User: One tyrosine stands out on this target: in the starting model, three separate binder residues reach it. The target is a ribosome silencing factor from Parolsenella. What makes a small binder better here? These are the sequences.
Target: MTQPMDVAREAALAADAKKATDIVALDVRGLSDVADAIVVCTAANSRLASSVVDEVEDRLRSRFGLSALSVTGENDGPWVLADFGDVLVHVFSPEGRDYYRIERLWGDAPAIDVAFED
Starting binder: REFLKLLLLILVEVMNAGFPRMSREEIIERVLDKAKEYLKNTGVTEEVDEDEVKEFVRRIIKNR

Co-folded model of the target and the binder:
């Protein structure tokens, strides 16, 4: 049984492995009409954003057999969204992260505990 | 849940195309247009609820 919180943890770890920063994973069940978990991170440039998305896709496929339903915004600008069903992964440029501040919409959401390697 | 997720994907496309300088009202208009196009292209006969789209965009894009 694939649990959205486990999927979100793995996505956050994948983003961290590819040097994304400001990584936030939020449990949005009961707060969001679009997902059970949201992962938001920042990639310094478009090459890094693509690398982050690729690693997330590889790990979620490898560990959970889960493929993205869609990836929108890749190569085009400040906001990439990878949709894995109950988990959404947002990858922003630094400017996009500051402009949208998407995680503020769920400021009351509990953070998902992710064991990052420091 | 499915319709709101479609709106989110459309919003990403619209924002990327107009970044950084679209007003929230311009964003709403473009999202509405694209949502109608997607539903028409998939054969869905249900009309787009304009108030739902406006509220969705307002929840996600803070007023600047």
């Amino acid at each position: 049984m694939t649990q959205p919180m486990d999927v979100a943890r793995e996505a956050a770890l994948a983003a961290d492995a590819k040097k994304a920063t400001d990584i936030v994973a939020l449990d949005v069940r009961g707060l969001s009409d679009v997902a059970d978990a949201i992962v938001v991170c920042t990639a310094a440039n478009s090459r890094l954003a693509s690398s982050v998305v690729d690693e997330v896709e590889d790990r979620l496929r490898s560990r959970f057999g889960l493929s993205a339903l869609s990836v929108t915004g890749e190569n085009d600008g400040p906001w990439v969204l990878a949709d894995f069903g109950d988990v959404l992964v947002h990858v922003f440029s630094p400017e996009g992260r500051d402009y949208y501040r998407i995680e503020r919409l769920w400021g009351d959401a509990p953070a998902i505990d992710v064991a990052f390697e420091d | 849940r499915e319709f709101l997720k479609l709106l989110l994907l459309i919003l990403v496309e619209v924002m990327n195309a107009g970044f950084p300088r679209m007003s929230r009202e311009e964003i709403i208009e473009r999202v509405l247009d694209k949502a109608k196009e997607y539903l028409k292209n998939t054969g869905v006969t249900e009309e787009v609820d304009e108030d739902e789209v406006k509220e969705f965009v307002r929840r996600i894009i803070k007023n600047r």

Advisor: That tyrosine is target Y99. Binder M15, F19 and R64 all meet it, with target Y100 alongside. Next to them lies a greasy strand surface, target W79 and L81, covered by the binder's first helix through L8, L9, L11 and V12. Target D83 is an acidic spot at the edge, where binder K5 forms a salt bridge. Proteins of this family are known for binding the large ribosomal subunit and blocking its pairing with the small one. Everything here, structures and outcomes alike, is computed; no binding has been measured.

User: Start with the first helix, changing E13K and N16R together. Binder E13 only grazes target T72. N16 sits against target G77, P78 and W79, and its side chain hydrogen-bonds to the backbone of W79. What happens?

Advisor: The pair is predicted to be deleterious, so the starting design remains the current lead. The variant has no reliably modelled placement, so its new contacts can't be read. A likely cost is the N16 hydrogen bond, but the two changes aren't separated.

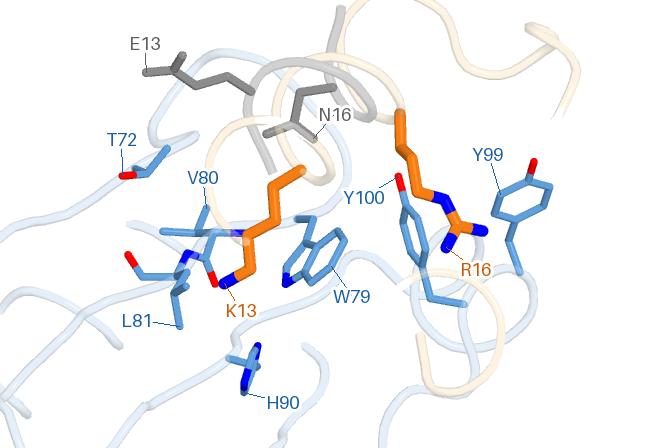
Binder changes E13K and N16R laid onto the earlier design's pose, old side chains gray, new ones orange, and target residues including T72, W79 and Y100 blue. Only one of the repeated predictions is pictured each time, with dashes for its possible hydrogen bonds; the text goes by what most predictions agree on, which may be fewer bonds.

User: Now the far end of the chain: R64N. Binder R64 lies along target Y99 and hydrogen-bonds to it. Does that matter?

Advisor: Hardly: the change is predicted to be neutral, and the lead stays as it was. N64 keeps no lasting contact with the target. The shorter side chain probably can't reach Y99, and the arginine's contact seems to add little to the modelled binding.

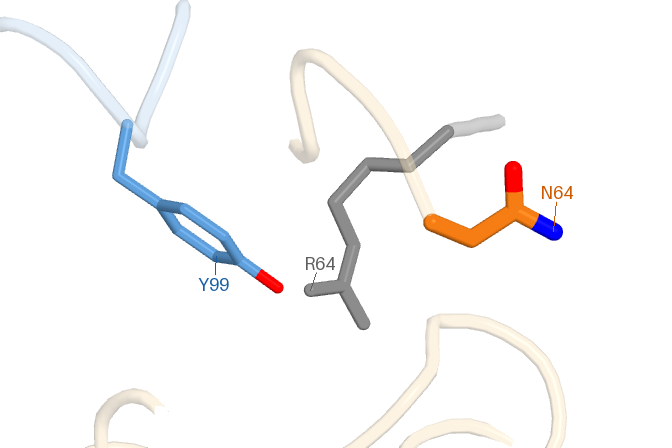
The binder change R64N beside target Y99.

User: Back in the first helix, take L11S with N16R. Binder L11 rests on target W79, and N16 has the contacts described before.

Advisor: Predicted affinity decreases, and this variant is set aside. Again the model offers no trustworthy pose. Serine is smaller and more polar than leucine, so it probably covers W79 less well, while N16R again removes the asparagine. How much each contributes is unknown.

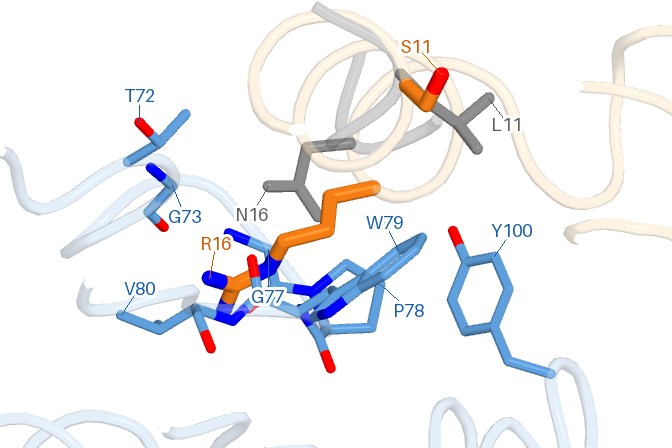
Binder changes L11S and N16R laid onto the earlier design's pose, near target W79, G77 and P78.

User: What about charges at the start of that helix, L4E plus L8R? Binder L4 touches target D33, and L8 covers target W79 and L81.

Advisor: The modelled interaction gets weaker, so both leucines stay. With no dependable pose, the new contacts are unknown. The likely trouble is that charged side chains replace greasy ones, which suits W79 and L81 poorly.

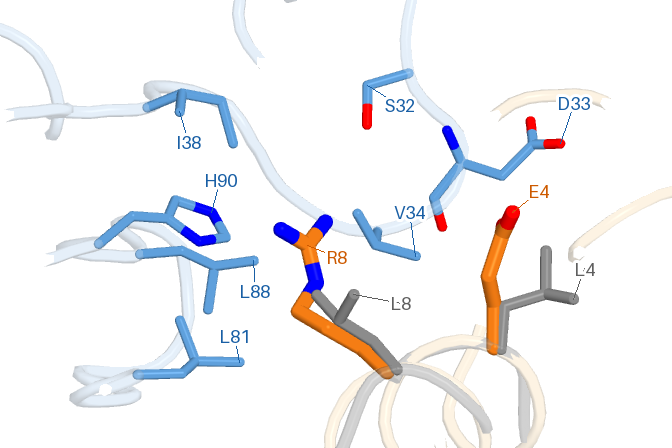
Binder changes L4E and L8R laid onto the earlier design's pose, near target D33, V34 and L81.

User: Then try rings: L11H and M15F. Binder L11 sits on target W79, and M15 touches target W79, Y99 and Y100. Do more aromatics help among aromatics?

Advisor: Not in this pairing, which is predicted to be deleterious; the starting design still leads. The pose is too uncertain to say what H11 and F15 touch. One possibility is that histidine, more polar than leucine, covers W79 less well, but F15 could equally be at fault.

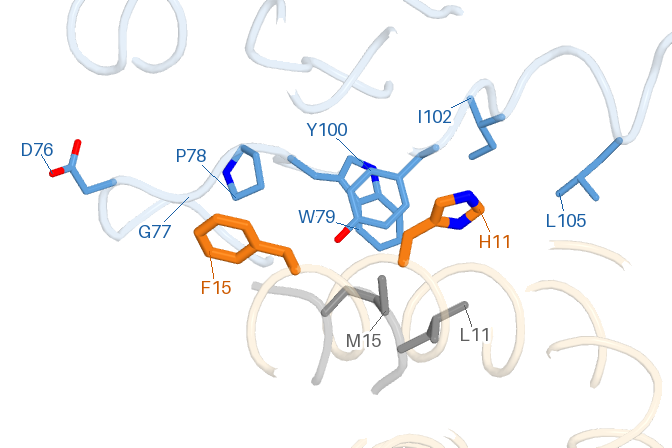
Binder changes L11H and M15F near target W79, Y100 and P78.

User: Next, L9K together with F19W. Binder L9 touches target L81. F19, in the loop after the first helix, meets target P78, E95, Y99 and Y100.

Advisor: This pair is predicted to be beneficial and becomes the current lead. K9 forms a salt bridge with target D83 and a hydrogen bond to target S70. W19 keeps all of F19's contacts and adds target G96, while binder N16 now also touches target D76. Lysine's positive charge beside an acidic residue is a plausible reason, though the tryptophan could share the credit.

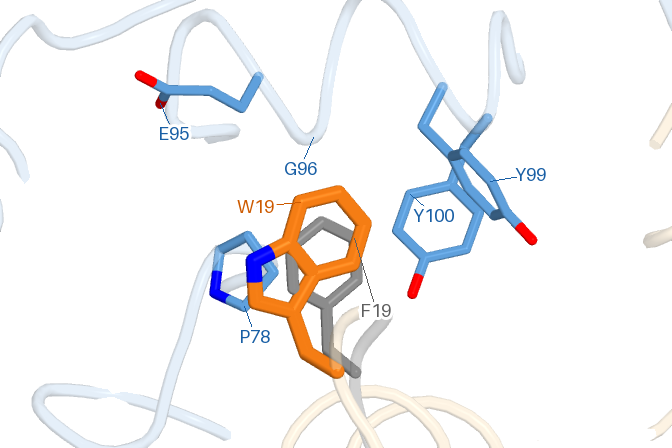
The binder change F19W near target P78, E95, Y99 and Y100.

User: On that lead, consider R59Q in the third helix. Binder R59 comes only just within reach of target L105.

Advisor: It is predicted to make no real difference, so R59 stays. Q59 has the same marginal contact with L105. Swapping one polar side chain for another at the rim probably changes little.

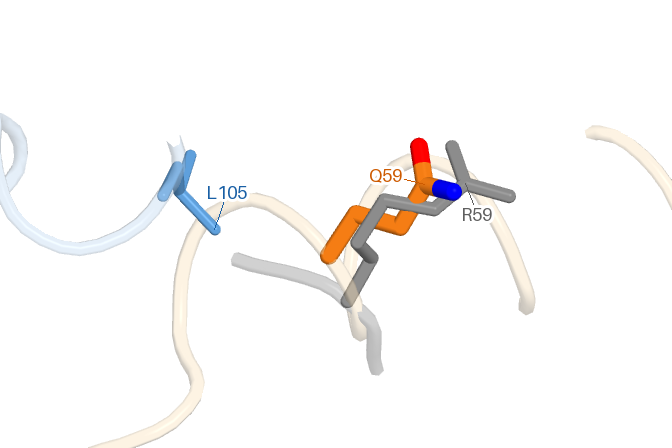
The binder change R59Q near target L105.

User: Now L8N alone. Binder L8 lies over target W79 and L81.

Advisor: Predicted affinity decreases, and the lead keeps L8. N8 still touches L81 but loses W79. Nearby, K9 loses its contact and salt bridge with target D83, while binder L4 picks up target V34. A polar asparagine is probably a poorer cover for this greasy surface.

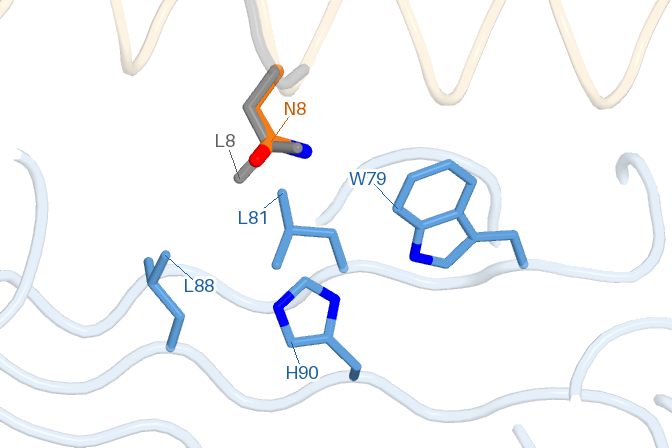
The binder change L8N near target W79, L81 and L88.

User: Return to the chain end with R64Q. Binder R64 still lies against target Y99 and hydrogen-bonds to it. Is glutamine any different from asparagine?

Advisor: Not by outcome: this too is predicted to be neutral, and R64 is retained. Q64 only skims Y99, and the hydrogen bond is gone. As with asparagine, the likely reading is that this contact is dispensable.

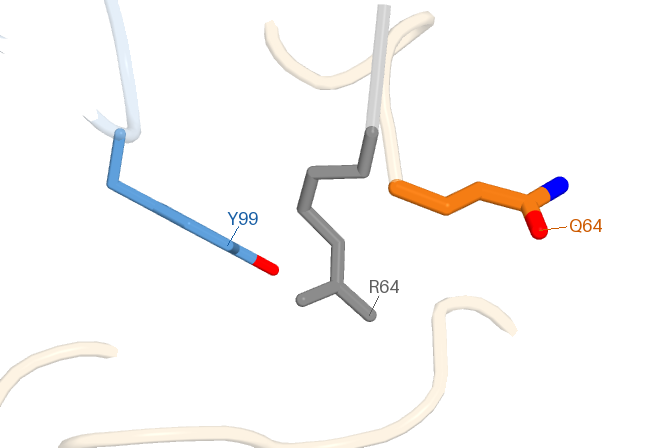
The binder change R64Q beside target Y99.

User: Then M15E with R59F. In the current lead, binder M15 touches target W79 and Y100, and R59 still has only its marginal contact with target L105. An acid among aromatics looks odd.

Advisor: Yet the pair is predicted to be beneficial, and it becomes the current lead. E15 keeps contact with W79 and Y100 and adds a hydrogen bond to Y100. F59 now sits firmly on L105, while W19 loses target G96. The new hydrogen bond and the greasy contact are both plausible contributors, but nothing here separates them.

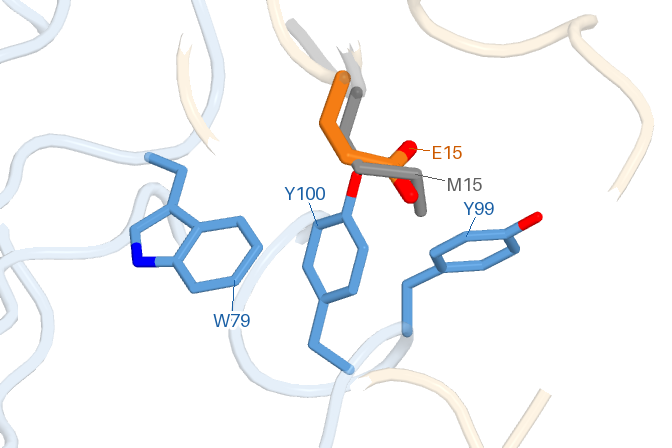
The binder change M15E near target W79, Y99 and Y100.

User: With those in place, test W19F, which restores the starting residue in the loop. Binder W19 touches target P78, E95, Y99 and Y100.

Advisor: The modelled interaction gets stronger, so F19 returns in the new current lead. It meets the same four residues as the tryptophan, and the backbone of binder P20 gains a hydrogen bond to target Y99. Perhaps the smaller ring lets the loop settle closer. This also hints that L9K mattered in the earlier pair, without proving it.

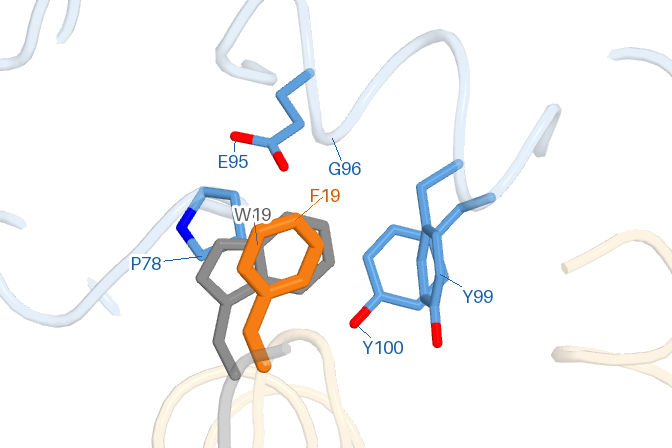
The binder change W19F near target P78, E95, Y99 and Y100.

User: If a smaller ring is acceptable, what about no ring, F19L? Binder F19 touches those same four target residues.

Advisor: That is predicted to be deleterious, and F19 stays. L19 holds no steady contact with the target, and P20's backbone hydrogen bond to Y99 disappears. Binder L8 regains target W79, but that doesn't rescue the variant. Leucine is greasy but not aromatic, so the ring itself probably matters beside the two tyrosines.

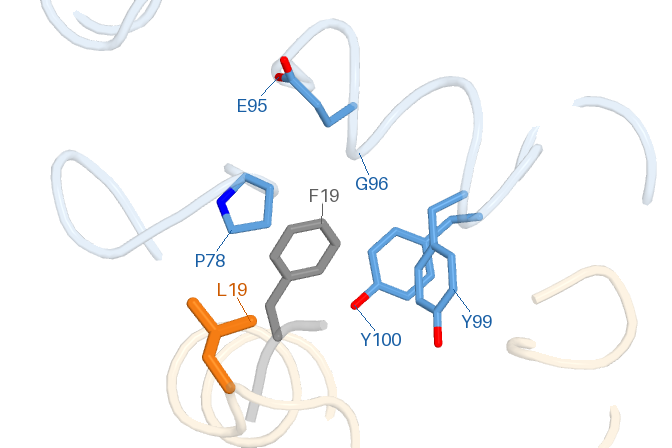
The binder change F19L near target P78, E95, Y99 and Y100.

User: Now two changes away from the interface: L7V in the first helix and D33R in the second. Neither binder L7 nor binder D33 has a steady contact with the target. Can they matter?

Advisor: Together they are predicted to be beneficial, and the current lead now carries both. V7 and R33 still don't touch the target. The one contact gained is elsewhere, between binder I60 and target W106. The contacts don't explain how either change would bring that about.

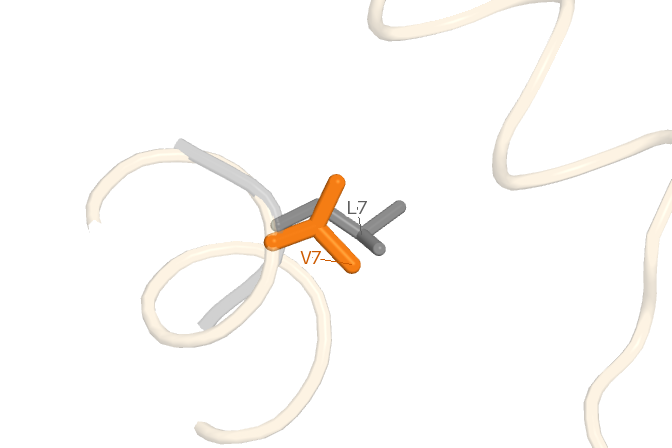
The binder change L7V, with no target residue close enough to be drawn.

User: Next, N16I and F19Y. Binder N16 touches target D76, G77, P78 and W79 and hydrogen-bonds to the backbone of W79. F19 sits on target P78, E95, Y99 and Y100.

Advisor: Predicted affinity decreases, so neither change is kept. I16 touches target G73, P78 and W79 but can't replace the side-chain hydrogen bond. Y19 keeps P78 and both tyrosines but loses E95. The missing hydrogen bond is a reasonable suspect, though F19Y may contribute.

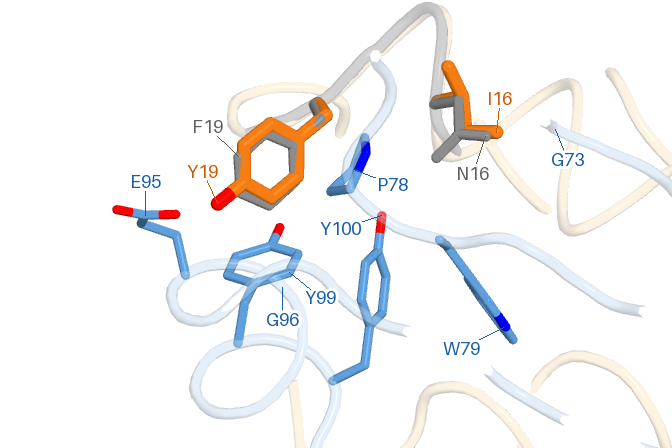
Binder changes N16I and F19Y near target P78, W79, Y99 and Y100.

User: What about E13K with F59L? Binder E13 now touches target T72, and F59 lies on target L105 and W106.

Advisor: This one is predicted to be strongly deleterious, and the lead is unchanged. No pose is reliable enough to show where K13 and L59 go. Losing the aromatic ring beside L105 and W106 may hurt, but E13K could be just as responsible.

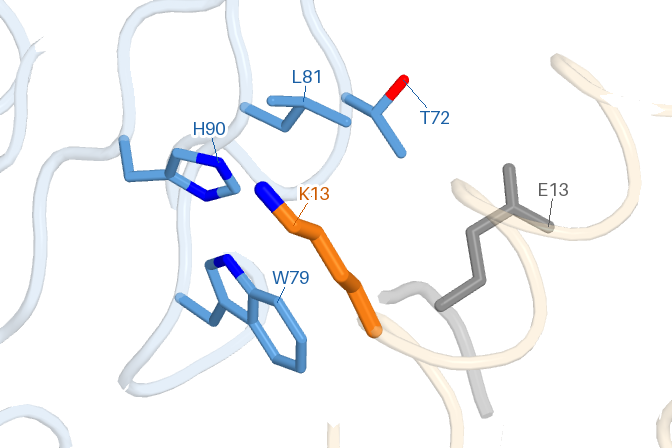
The binder change E13K laid onto the earlier design's pose, near target T72, W79 and L81.

User: And L4A with P20S? Binder L4 touches target D33. P20 sits on target Y99, and its backbone hydrogen-bonds to it.

Advisor: The pair is predicted to be deleterious, and both original residues remain. A4 makes only faint contact with target D33 and V34. S20 still touches Y99, but the backbone hydrogen bond is lost. Alanine's smaller size probably leaves less contact, and the lost hydrogen bond may add to the cost.

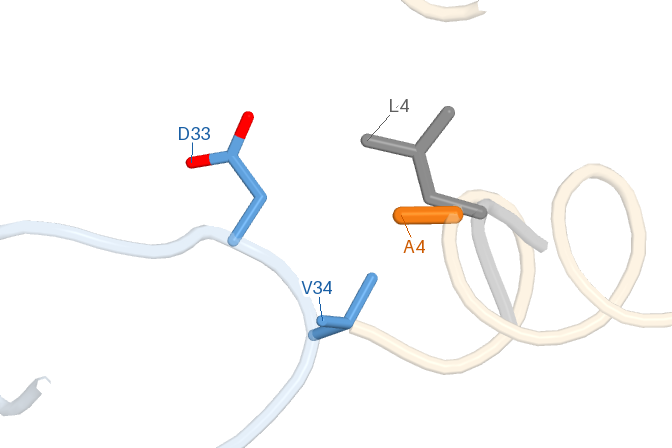
The binder change L4A near target D33 and V34.

User: So which design comes out on top, and what does it carry?

Advisor: The best is the lead that took in L7V and D33R. Relative to the start it has L7V, L9K, M15E, D33R and R59F, with F19 back in place. Its predicted affinity is far better than the starting design's, and its modelled interface is confident.
Final binder: REFLKLVLKILVEVENAGFPRMSREEIIERVLRKAKEYLKNTGVTEEVDEDEVKEFVRFIIKNR

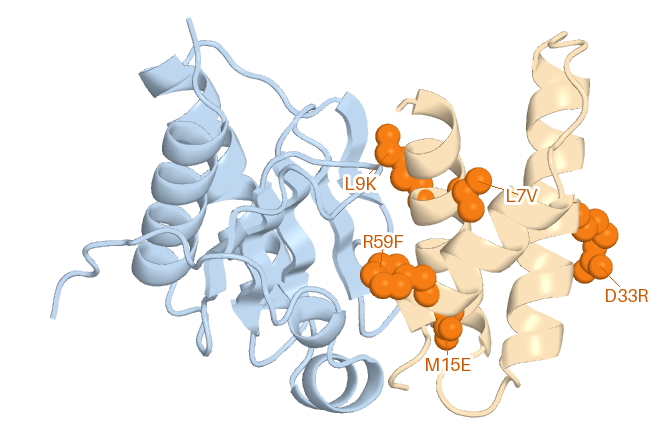
The whole final complex, target pale blue and binder pale orange, with the side chains that differ from the start as orange spheres.

User: What, then, does this target want from a binder?

Advisor: The predictions favor a phenylalanine at binder position 19, against target P78, E95, Y99 and Y100. Tryptophan is usable but weaker in the one direct comparison, and leucine is worse. Tyrosine lost only alongside N16I, so it remains uncertain.

At position 16, they favor asparagine, whose side chain hydrogen-bonds to the backbone of target W79. Arginine and isoleucine appeared only in losing pairs.

Over target W79 and L81, the first helix should stay greasy. L8N alone is unfavorable, and polar replacements at L11 lost in pairs. L4 is also best left as leucine, though it too was changed only in pairs.

Near target D83, positive charge looks right: K5 and K9 both form salt bridges there. Glutamate at 15, which hydrogen-bonds to target Y100, and phenylalanine at 59, on target L105 and W106, are promising, but they arrived together. E13K is best avoided, with the caution that it was never tested alone.

Position 64 is tolerant, so effort is better spent elsewhere. The gain from L7V and D33R is a reminder that residues out of the target's reach can matter in the predictions, even when the contacts don't show why.